# Designing a minibinder against beta-propeller repeat TECPR

The target is beta-propeller repeat TECPR: MPEWKQIRGNLTAISAGSRTNVWGVNAAGNIYKFSGYDDLGTSPWIQIPGSLSDIGAGADGTVWGVNAAGNIYRYAGDQEESADQWVQIPGNLTRIAVGSRTNVWGVNAAGDIYKFSGFDFLTPSPWIKIPGNLSDIGAGADGTVWGVNAAGKIYRYAGDQNEKNHWFEISGSLTRIAAGSRTNVWGVNSGGNIYSFSGYDNRSTSPWNQITGSLTDIGAAADGTVWGVNAAGNIYRYTGDRQD

The starting minibinder is: MTIKERMQRRLKFFYDEEKAFDHEDIASKEELKALYDFAEKAIEELGEDTTLEEFKKILDKYRDEYAEKYPHLAGAAERLFDYLAKYYEKLLKQ

The two are predicted to dock like this:
Amino acid sequence: MPEWKQIRGNLTAISAGSRTNVWGVNAAGNIYKFSGYDDLGTSPWIQIPGSLSDIGAGADGTVWGVNAAGNIYRYAGDQEESADQWVQIPGNLTRIAVGSRTNVWGVNAAGDIYKFSGFDFLTPSPWIKIPGNLSDIGAGADGTVWGVNAAGKIYRYAGDQNEKNHWFEISGSLTRIAAGSRTNVWGVNSGGNIYSFSGYDNRSTSPWNQITGSLTDIGAAADGTVWGVNAAGNIYRYTGDRQD
Amino acid sequence: MTIKERMQRRLKFFYDEEKAFDHEDIASKEELKALYDFAEKAIEELGEDTTLEEFKKILDKYRDEYAEKYPHLAGAAERLFDYLAKYYEKLLKQ
């Protein structure tokens, strides 16, 4: 019962903003955008100029990335034209999550959490610091935000709860999280086990359904699309019944 | 694409991105549009042989004019026009 279809290529990080906005980076830092399913021997990936170590793709086509030095870039869209395809944004981050043009979050090497507040011409900094400490973060098109910390604890952002706690803890343990929407949240743990969030209510002893396979990074989109990469760099798209 | 066209395209990119956020507590929509209109006027003055120093003088003129009209946004004009000078310098070196 294969719930995953392997896609040709080799990547170490993957992000899925939609069925048609899927991006990844490989171990060398090369950047790839999905151009279609491979069915006749042509590569399903178009290489984009630049070098990144993490990438985020949103449902509206928005793309951001960070490189190995922690520099932050926003994709400016013209794939055919020039080295101007990336606009550098001030700051330093190690992980980036993109739900949409206006829902962009990141974490730095110290685990500090930042939300993008717009380009910095109106304000001195384009980032608002959010309380907490996380090692990975996921952001969805509907404004949903989830994170995991270095101990593997899982959190959902409470929005404008603002006074004391901006994060609700969710049971479980994960090392990577992807939040495409309120209803499409996935993660992987340190053993490579794959989990889909099944319920925030008291339906069962665990709010997670385990999905067959083994992955080291995962991307989840607002339209239900899910992609992942494993430790060998093999690329998979989820084909389970819930996605159709 | 000419250097002038690339400058105009980059300015439009920032305007479209900045419009997506609600900054009414900092700048009204009219104040924001005016900022980008002044920057566009500066870019429109570029010629084929405009040096970086000549463009900086053009930018200073429009930055100062905007800041006189909207003193509370002088910092915003300073940041945007500094970016444009740096971007022009980058394009000249290509």

All structures and binding effects described here come from computation, and none has been measured.

## 1. What does R6->Q + R9->K do?

The pair is predicted to be harmless but no improvement, so the starting design remains the current lead. In binder helix 1, R6 forms a hydrogen bond to target S82 and a salt bridge to target D84, while glutamine only grazes target A83. Position 9 has little contact as either arginine or lysine. A neutral side chain at position 6 seems tolerable in this setting.

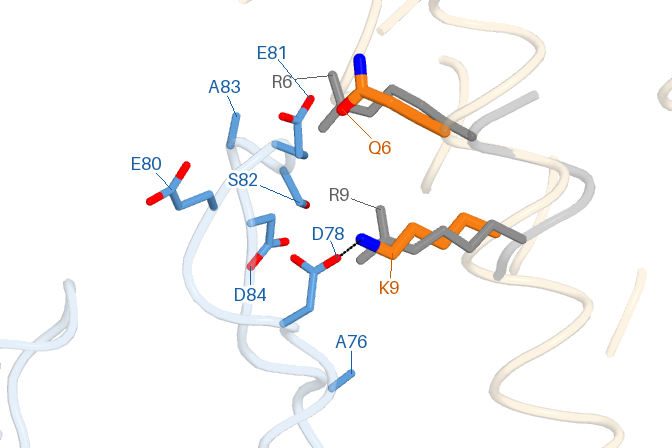
R6->Q + R9->K near target E80, E81, S82 and D84, with old side chains in gray, new ones in orange and target residues in blue. Throughout, dashed lines are the polar contacts of just the one model drawn; only those that persist from model to model count as bonds in the text.

## 2. How does R10->K + F14->D + F21->Y fare?

This set is predicted to be very harmful and is dropped. In the current lead, R10 hydrogen-bonds to the backbone of target D84, F14 lies against target V87, F119 and F121, and loop residue F21 covers target T102 and F116 through G118. The variant cannot be placed reliably, so its contacts are unknown. Putting a charged aspartate against nonpolar side chains is one plausible cause.

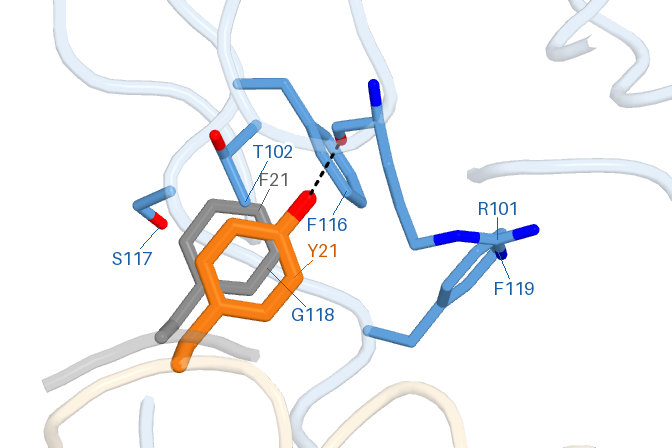
F21->Y beside target R101, T102 and F116 through F119.

## 3. What happens with R10->Q + A20->S + Q94->N?

Together they are predicted to be very helpful, and the variant becomes the current lead. In binder helix 1, S20 hydrogen-bonds to target R101, which alanine could only lean against. Binder Q10 trades arginine's bond to the target D84 backbone for contact with target V87. At the binder's C-terminus, position 94 loses a faint contact with target D84. The new serine bond is an appealing explanation, but no substitution is tested alone.

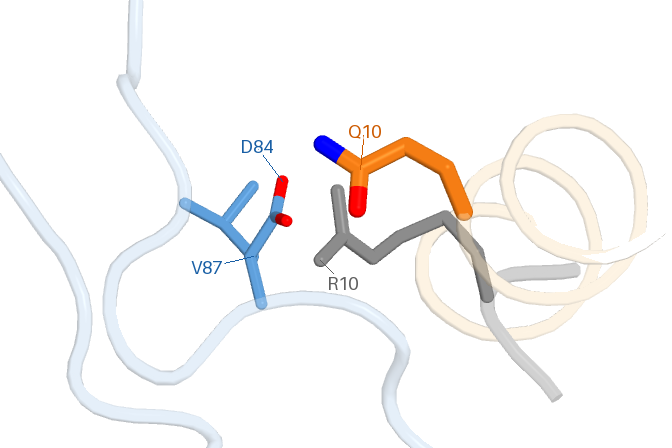
R10->Q with target D84 and V87.

## 4. What is the effect of E18->V + F21->H?

The combination is predicted to be very harmful, so neither is kept. In the current lead, E18 of helix 1 hydrogen-bonds to the backbone of target D120, F121 and L122. Valine's side chain cannot make such bonds and simply rests against target D120. Binder F21 fits against target R101, T102, G118 and F119, whereas histidine only brushes the first two. The binder appears to loosen two neighboring holds at once.

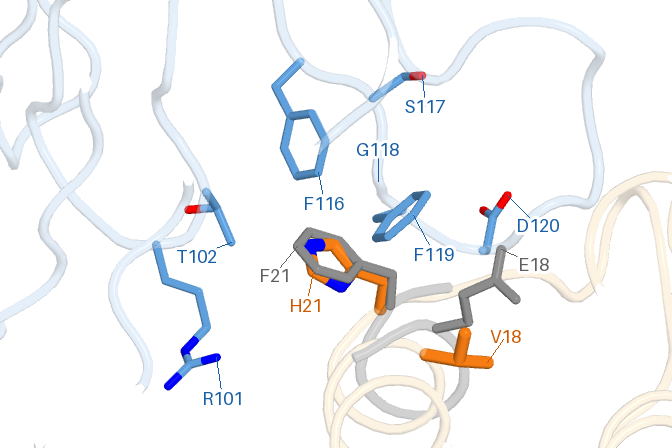
E18->V + F21->H near target R101, T102 and F116 through D120.

## 5. How does the design respond to E18->T + Y83->A?

These substitutions are predicted to be very harmful and are discarded. No dependable model of the complex emerges, leaving only the old contacts as clues. Threonine is probably too short to reproduce binder E18's bonds to the target backbone. In binder helix 4, alanine removes the ring that Y83 sets against target F121.

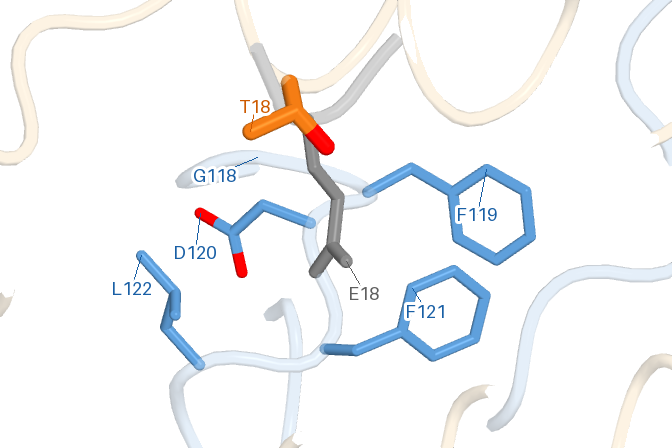
E18->T beside target G118 through L122.

## 6. What comes of M1->R + E17->W?

The pair is predicted to be helpful and joins the current lead. At the binder's N-terminus, R1 swaps methionine's contact with target A83 for a salt bridge to target E80. In helix 1, position 17 gives up salt bridges to target R74 and R101. Tryptophan instead lies against both arginines and target F116, and hydrogen-bonds to the backbone of target G118. Arginine's flat charged group pairs well with aromatic rings, which may make the trade worthwhile. Binder Y83 also gains a bond to the target Q88 backbone.

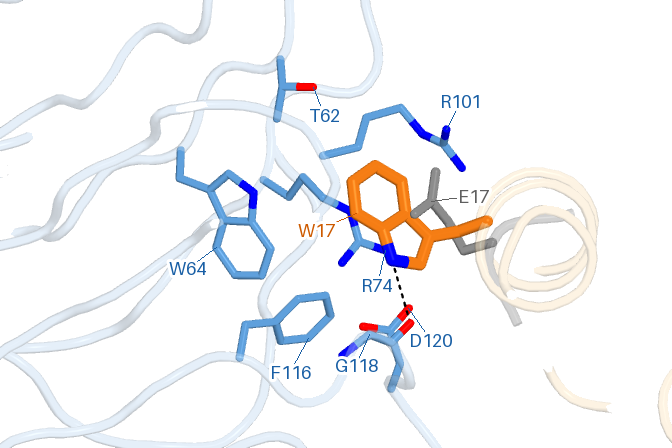
E17->W among target R74, R101, F116 and G118.

## 7. What does F13->V + F14->M change?

This change is predicted to be harmful, and the current lead stands. In binder helix 1, F13 sits against target R74, A76 and V87, while the smaller valine hardly reaches the latter two. Methionine at binder position 14 keeps target V87 and F121 but loses D120. Both replacements are hydrophobic, which suggests that size and shape also matter on this surface.

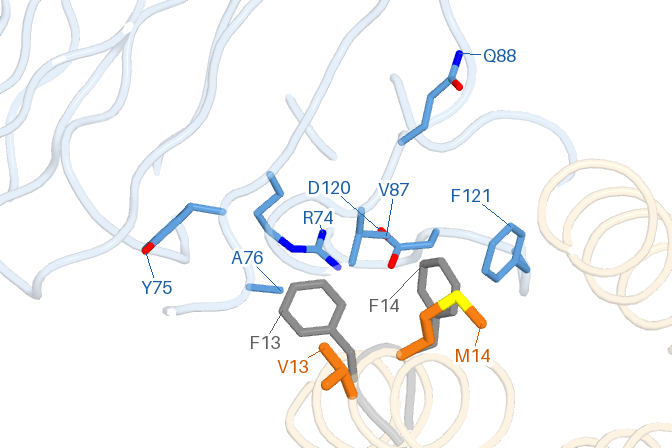
F13->V + F14->M with target R74, A76, V87, D120 and F121.

## 8. Where does Q10->R + D25->K take the design?

The two are predicted to be helpful, and both are carried into the current lead. Arginine returns to binder position 10, now forming a salt bridge with target D84 while keeping contact with target V87. Its long stem and charged tip suit that mixed site. Binder loop position 25 makes no lasting contact before or after, so contacts cannot explain any part it plays. Meanwhile, binder R1 exchanges its salt bridge with target E80 for a hydrogen bond from its own backbone to target E81.

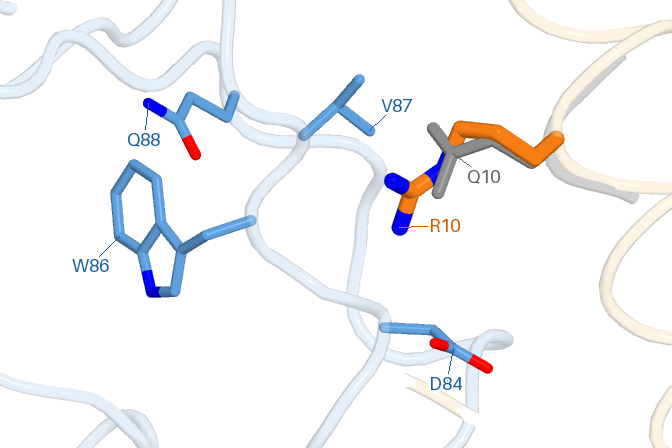
Q10->R near target D84, W86, V87 and Q88.

## 9. What follows from R9->H + R10->K + R79->Y?

The trio is predicted to be very harmful and is set aside. In the current lead, R9 and R10 form salt bridges with target E80 and D84, while R79 in helix 4 hydrogen-bonds to the backbone of target F121, L122 and T123. Tyrosine cannot match arginine's several hydrogen-bond donors. That may contribute, but the variant's placement is too uncertain to show which contacts fail.

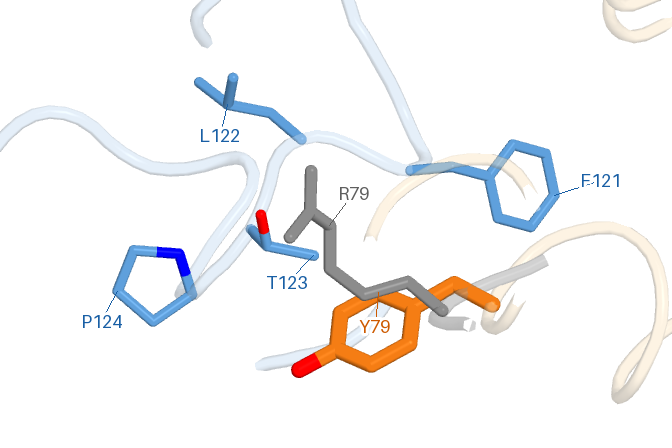
R79->Y beside target F121 through P124.

## 10. How does R1->M + F14->Y + W17->E turn out?

It is predicted to be harmful, leaving the current lead unchanged. Binder M1 loses arginine's contacts with target E81. Binder E17 regains a salt bridge to target R74 but lacks tryptophan's contact with target F116 and its bond to target G118. Tyrosine at position 14 touches the same residues as phenylalanine. The result fits with undoing round 6, though a cost from tyrosine's hydroxyl cannot be excluded.

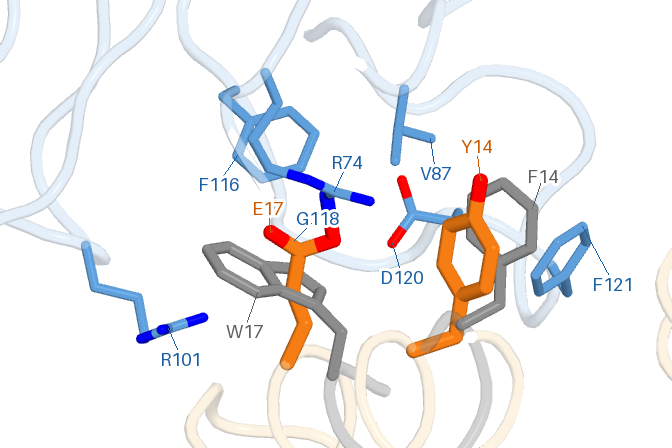
F14->Y + W17->E with target R74, V87, F116, G118 and F121.

## 11. What happens with F13->L + L80->F?

Swapping these residues is predicted to be harmful, so the swap is not kept. Binder L13 touches target A76 and E80 but no longer reaches target R74 or V87. In binder helix 4, F80 meets target F121 as leucine does, gaining no new partner. Binder E18 and F21 also lose contact with target F119 and T102, respectively. As in round 7, losing the ring at position 13 is a plausible cause.

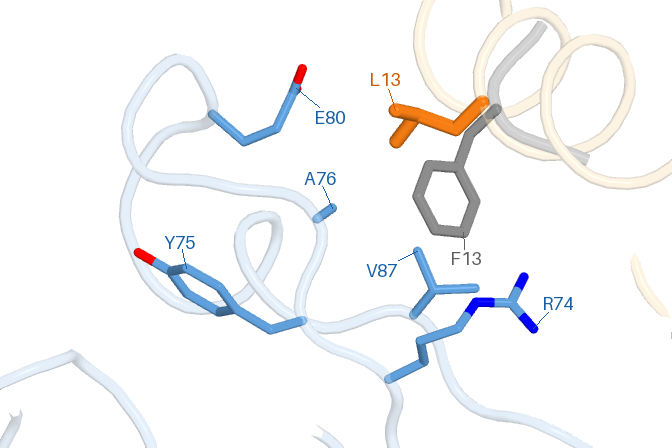
F13->L near target R74, A76, E80 and V87.

## 12. What does E18->Y + F21->G + A74->E do?

This variant is dropped, as the set is predicted to be very harmful. Binder Y18 still touches target F119 and L122 and bonds to the target F121 backbone, but the bonds to target D120 and L122 disappear. Glycine leaves binder position 21 with only a glancing contact to target F119. Position 74 in helix 4 has no stable target partner either way. The losses at positions 18 and 21 echo round 4.

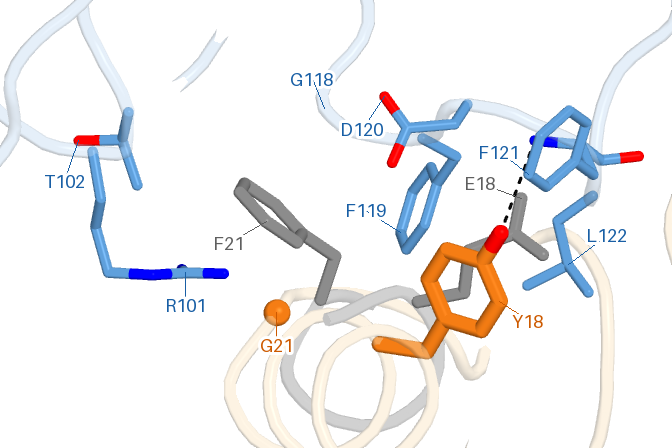
E18->Y + F21->G beside target R101, T102 and G118 through L122.

## 13. How does F14->I + L80->V fare?

The pair is predicted to be very harmful, and the current lead stays. Binder I14 keeps target F121 but loses target V87 and D120, while binder V80 still touches target F121. Farther away, the salt bridges from binder R9 and R10 disappear. Smaller, beta-branched side chains may fit around target F121 less snugly, and they are also less suited to helices.

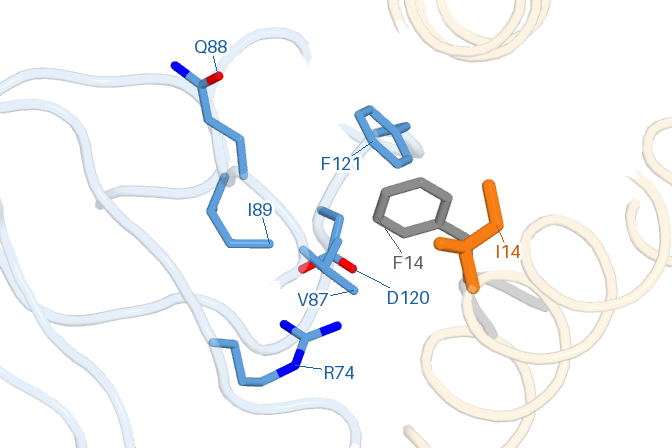
F14->I with target V87, I89, D120 and F121.

## 14. What is the effect of R6->E + D22->G?

Together these are predicted to be very harmful and are not carried forward. Binder R6 forms salt bridges with target E81 and D84, whereas glutamate finds no stable partner and is probably repelled. That would fit round 1, where neutral glutamine is tolerated. Binder position 22 skims target F119 before and after, though glycine could make its loop more flexible.

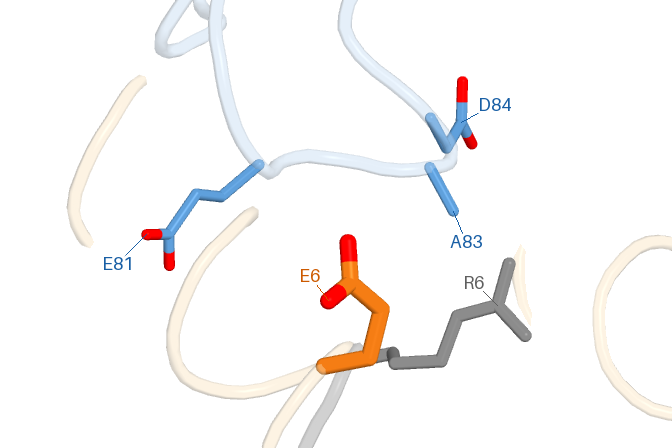
R6->E near target E81, A83 and D84.

## 15. What comes of E18->Y + H23->L + L80->V?

The combination is predicted to be very harmful and is discarded. It yields no trustworthy bound structure, so the cause is uncertain. All three original binder residues engage one target loop: E18 bonds to its backbone, H23 touches target F119, and L80 touches target F121. Disturbing them together probably weakens the predicted hold on that loop.

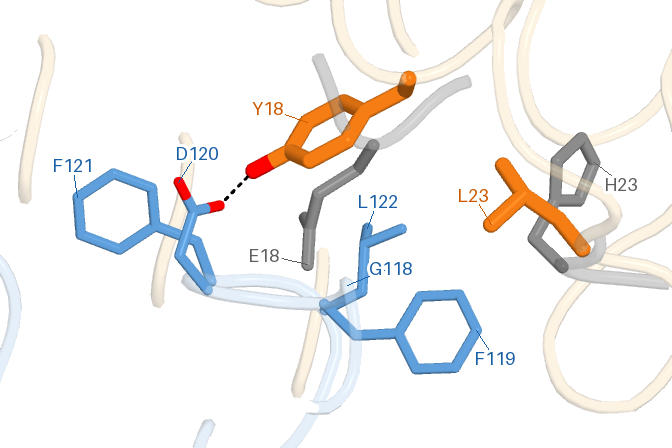
E18->Y + H23->L beside target G118 through L122.

## The best design and what the target wants

The best design comes from round 8: RTIKERMQRRLKFFYDWEKSFDHEKIASKEELKALYDFAEKAIEELGEDTTLEEFKKILDKYRDEYAEKYPHLAGAAERLFDYLAKYYEKLLKN

It differs from the start by M1->R + E17->W + A20->S + D25->K + Q94->N. It is predicted to be far better than the starting design, and its interface is modelled with confidence.

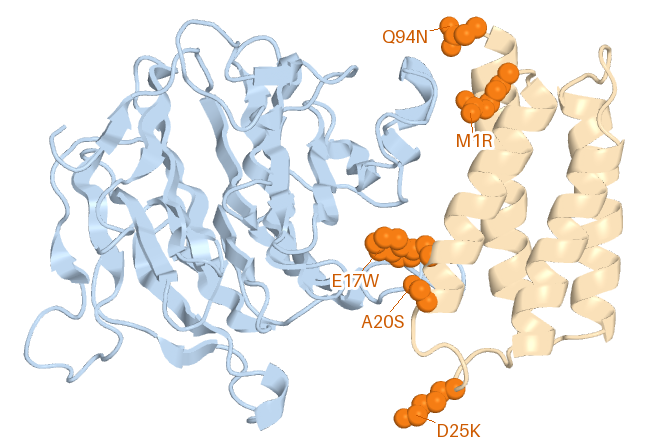
The final complex, with the target in pale blue, the binder in pale orange and side chains that differ from the start as orange spheres.

The predictions favor a binder that engages both the backbone and the side chains of the target loop from G118 to P124. Binder E18 and R79 supply backbone hydrogen bonds, while binder F14, L80 and Y83 surround target F121, and binder I26, L32 and A76 meet target L122.

Nearby, they favor broad aromatic side chains: phenylalanine at binder positions 13 and 14 over target V87, tryptophan at 17 against target R74 and F116, and phenylalanine at 21 against target R101 and T102. Serine at binder position 20 adds a hydrogen bond to target R101. Facing the acidic target residues E80, E81 and D84, the best design carries arginines at positions 1, 6, 9 and 10, although not all appear essential.

The predictions disfavor replacing binder E18 or R79, shrinking the aromatic residues, and placing negative charge at binder position 6 or 14. Because the substitutions come in groups, each of these preferences is inferred from combined effects.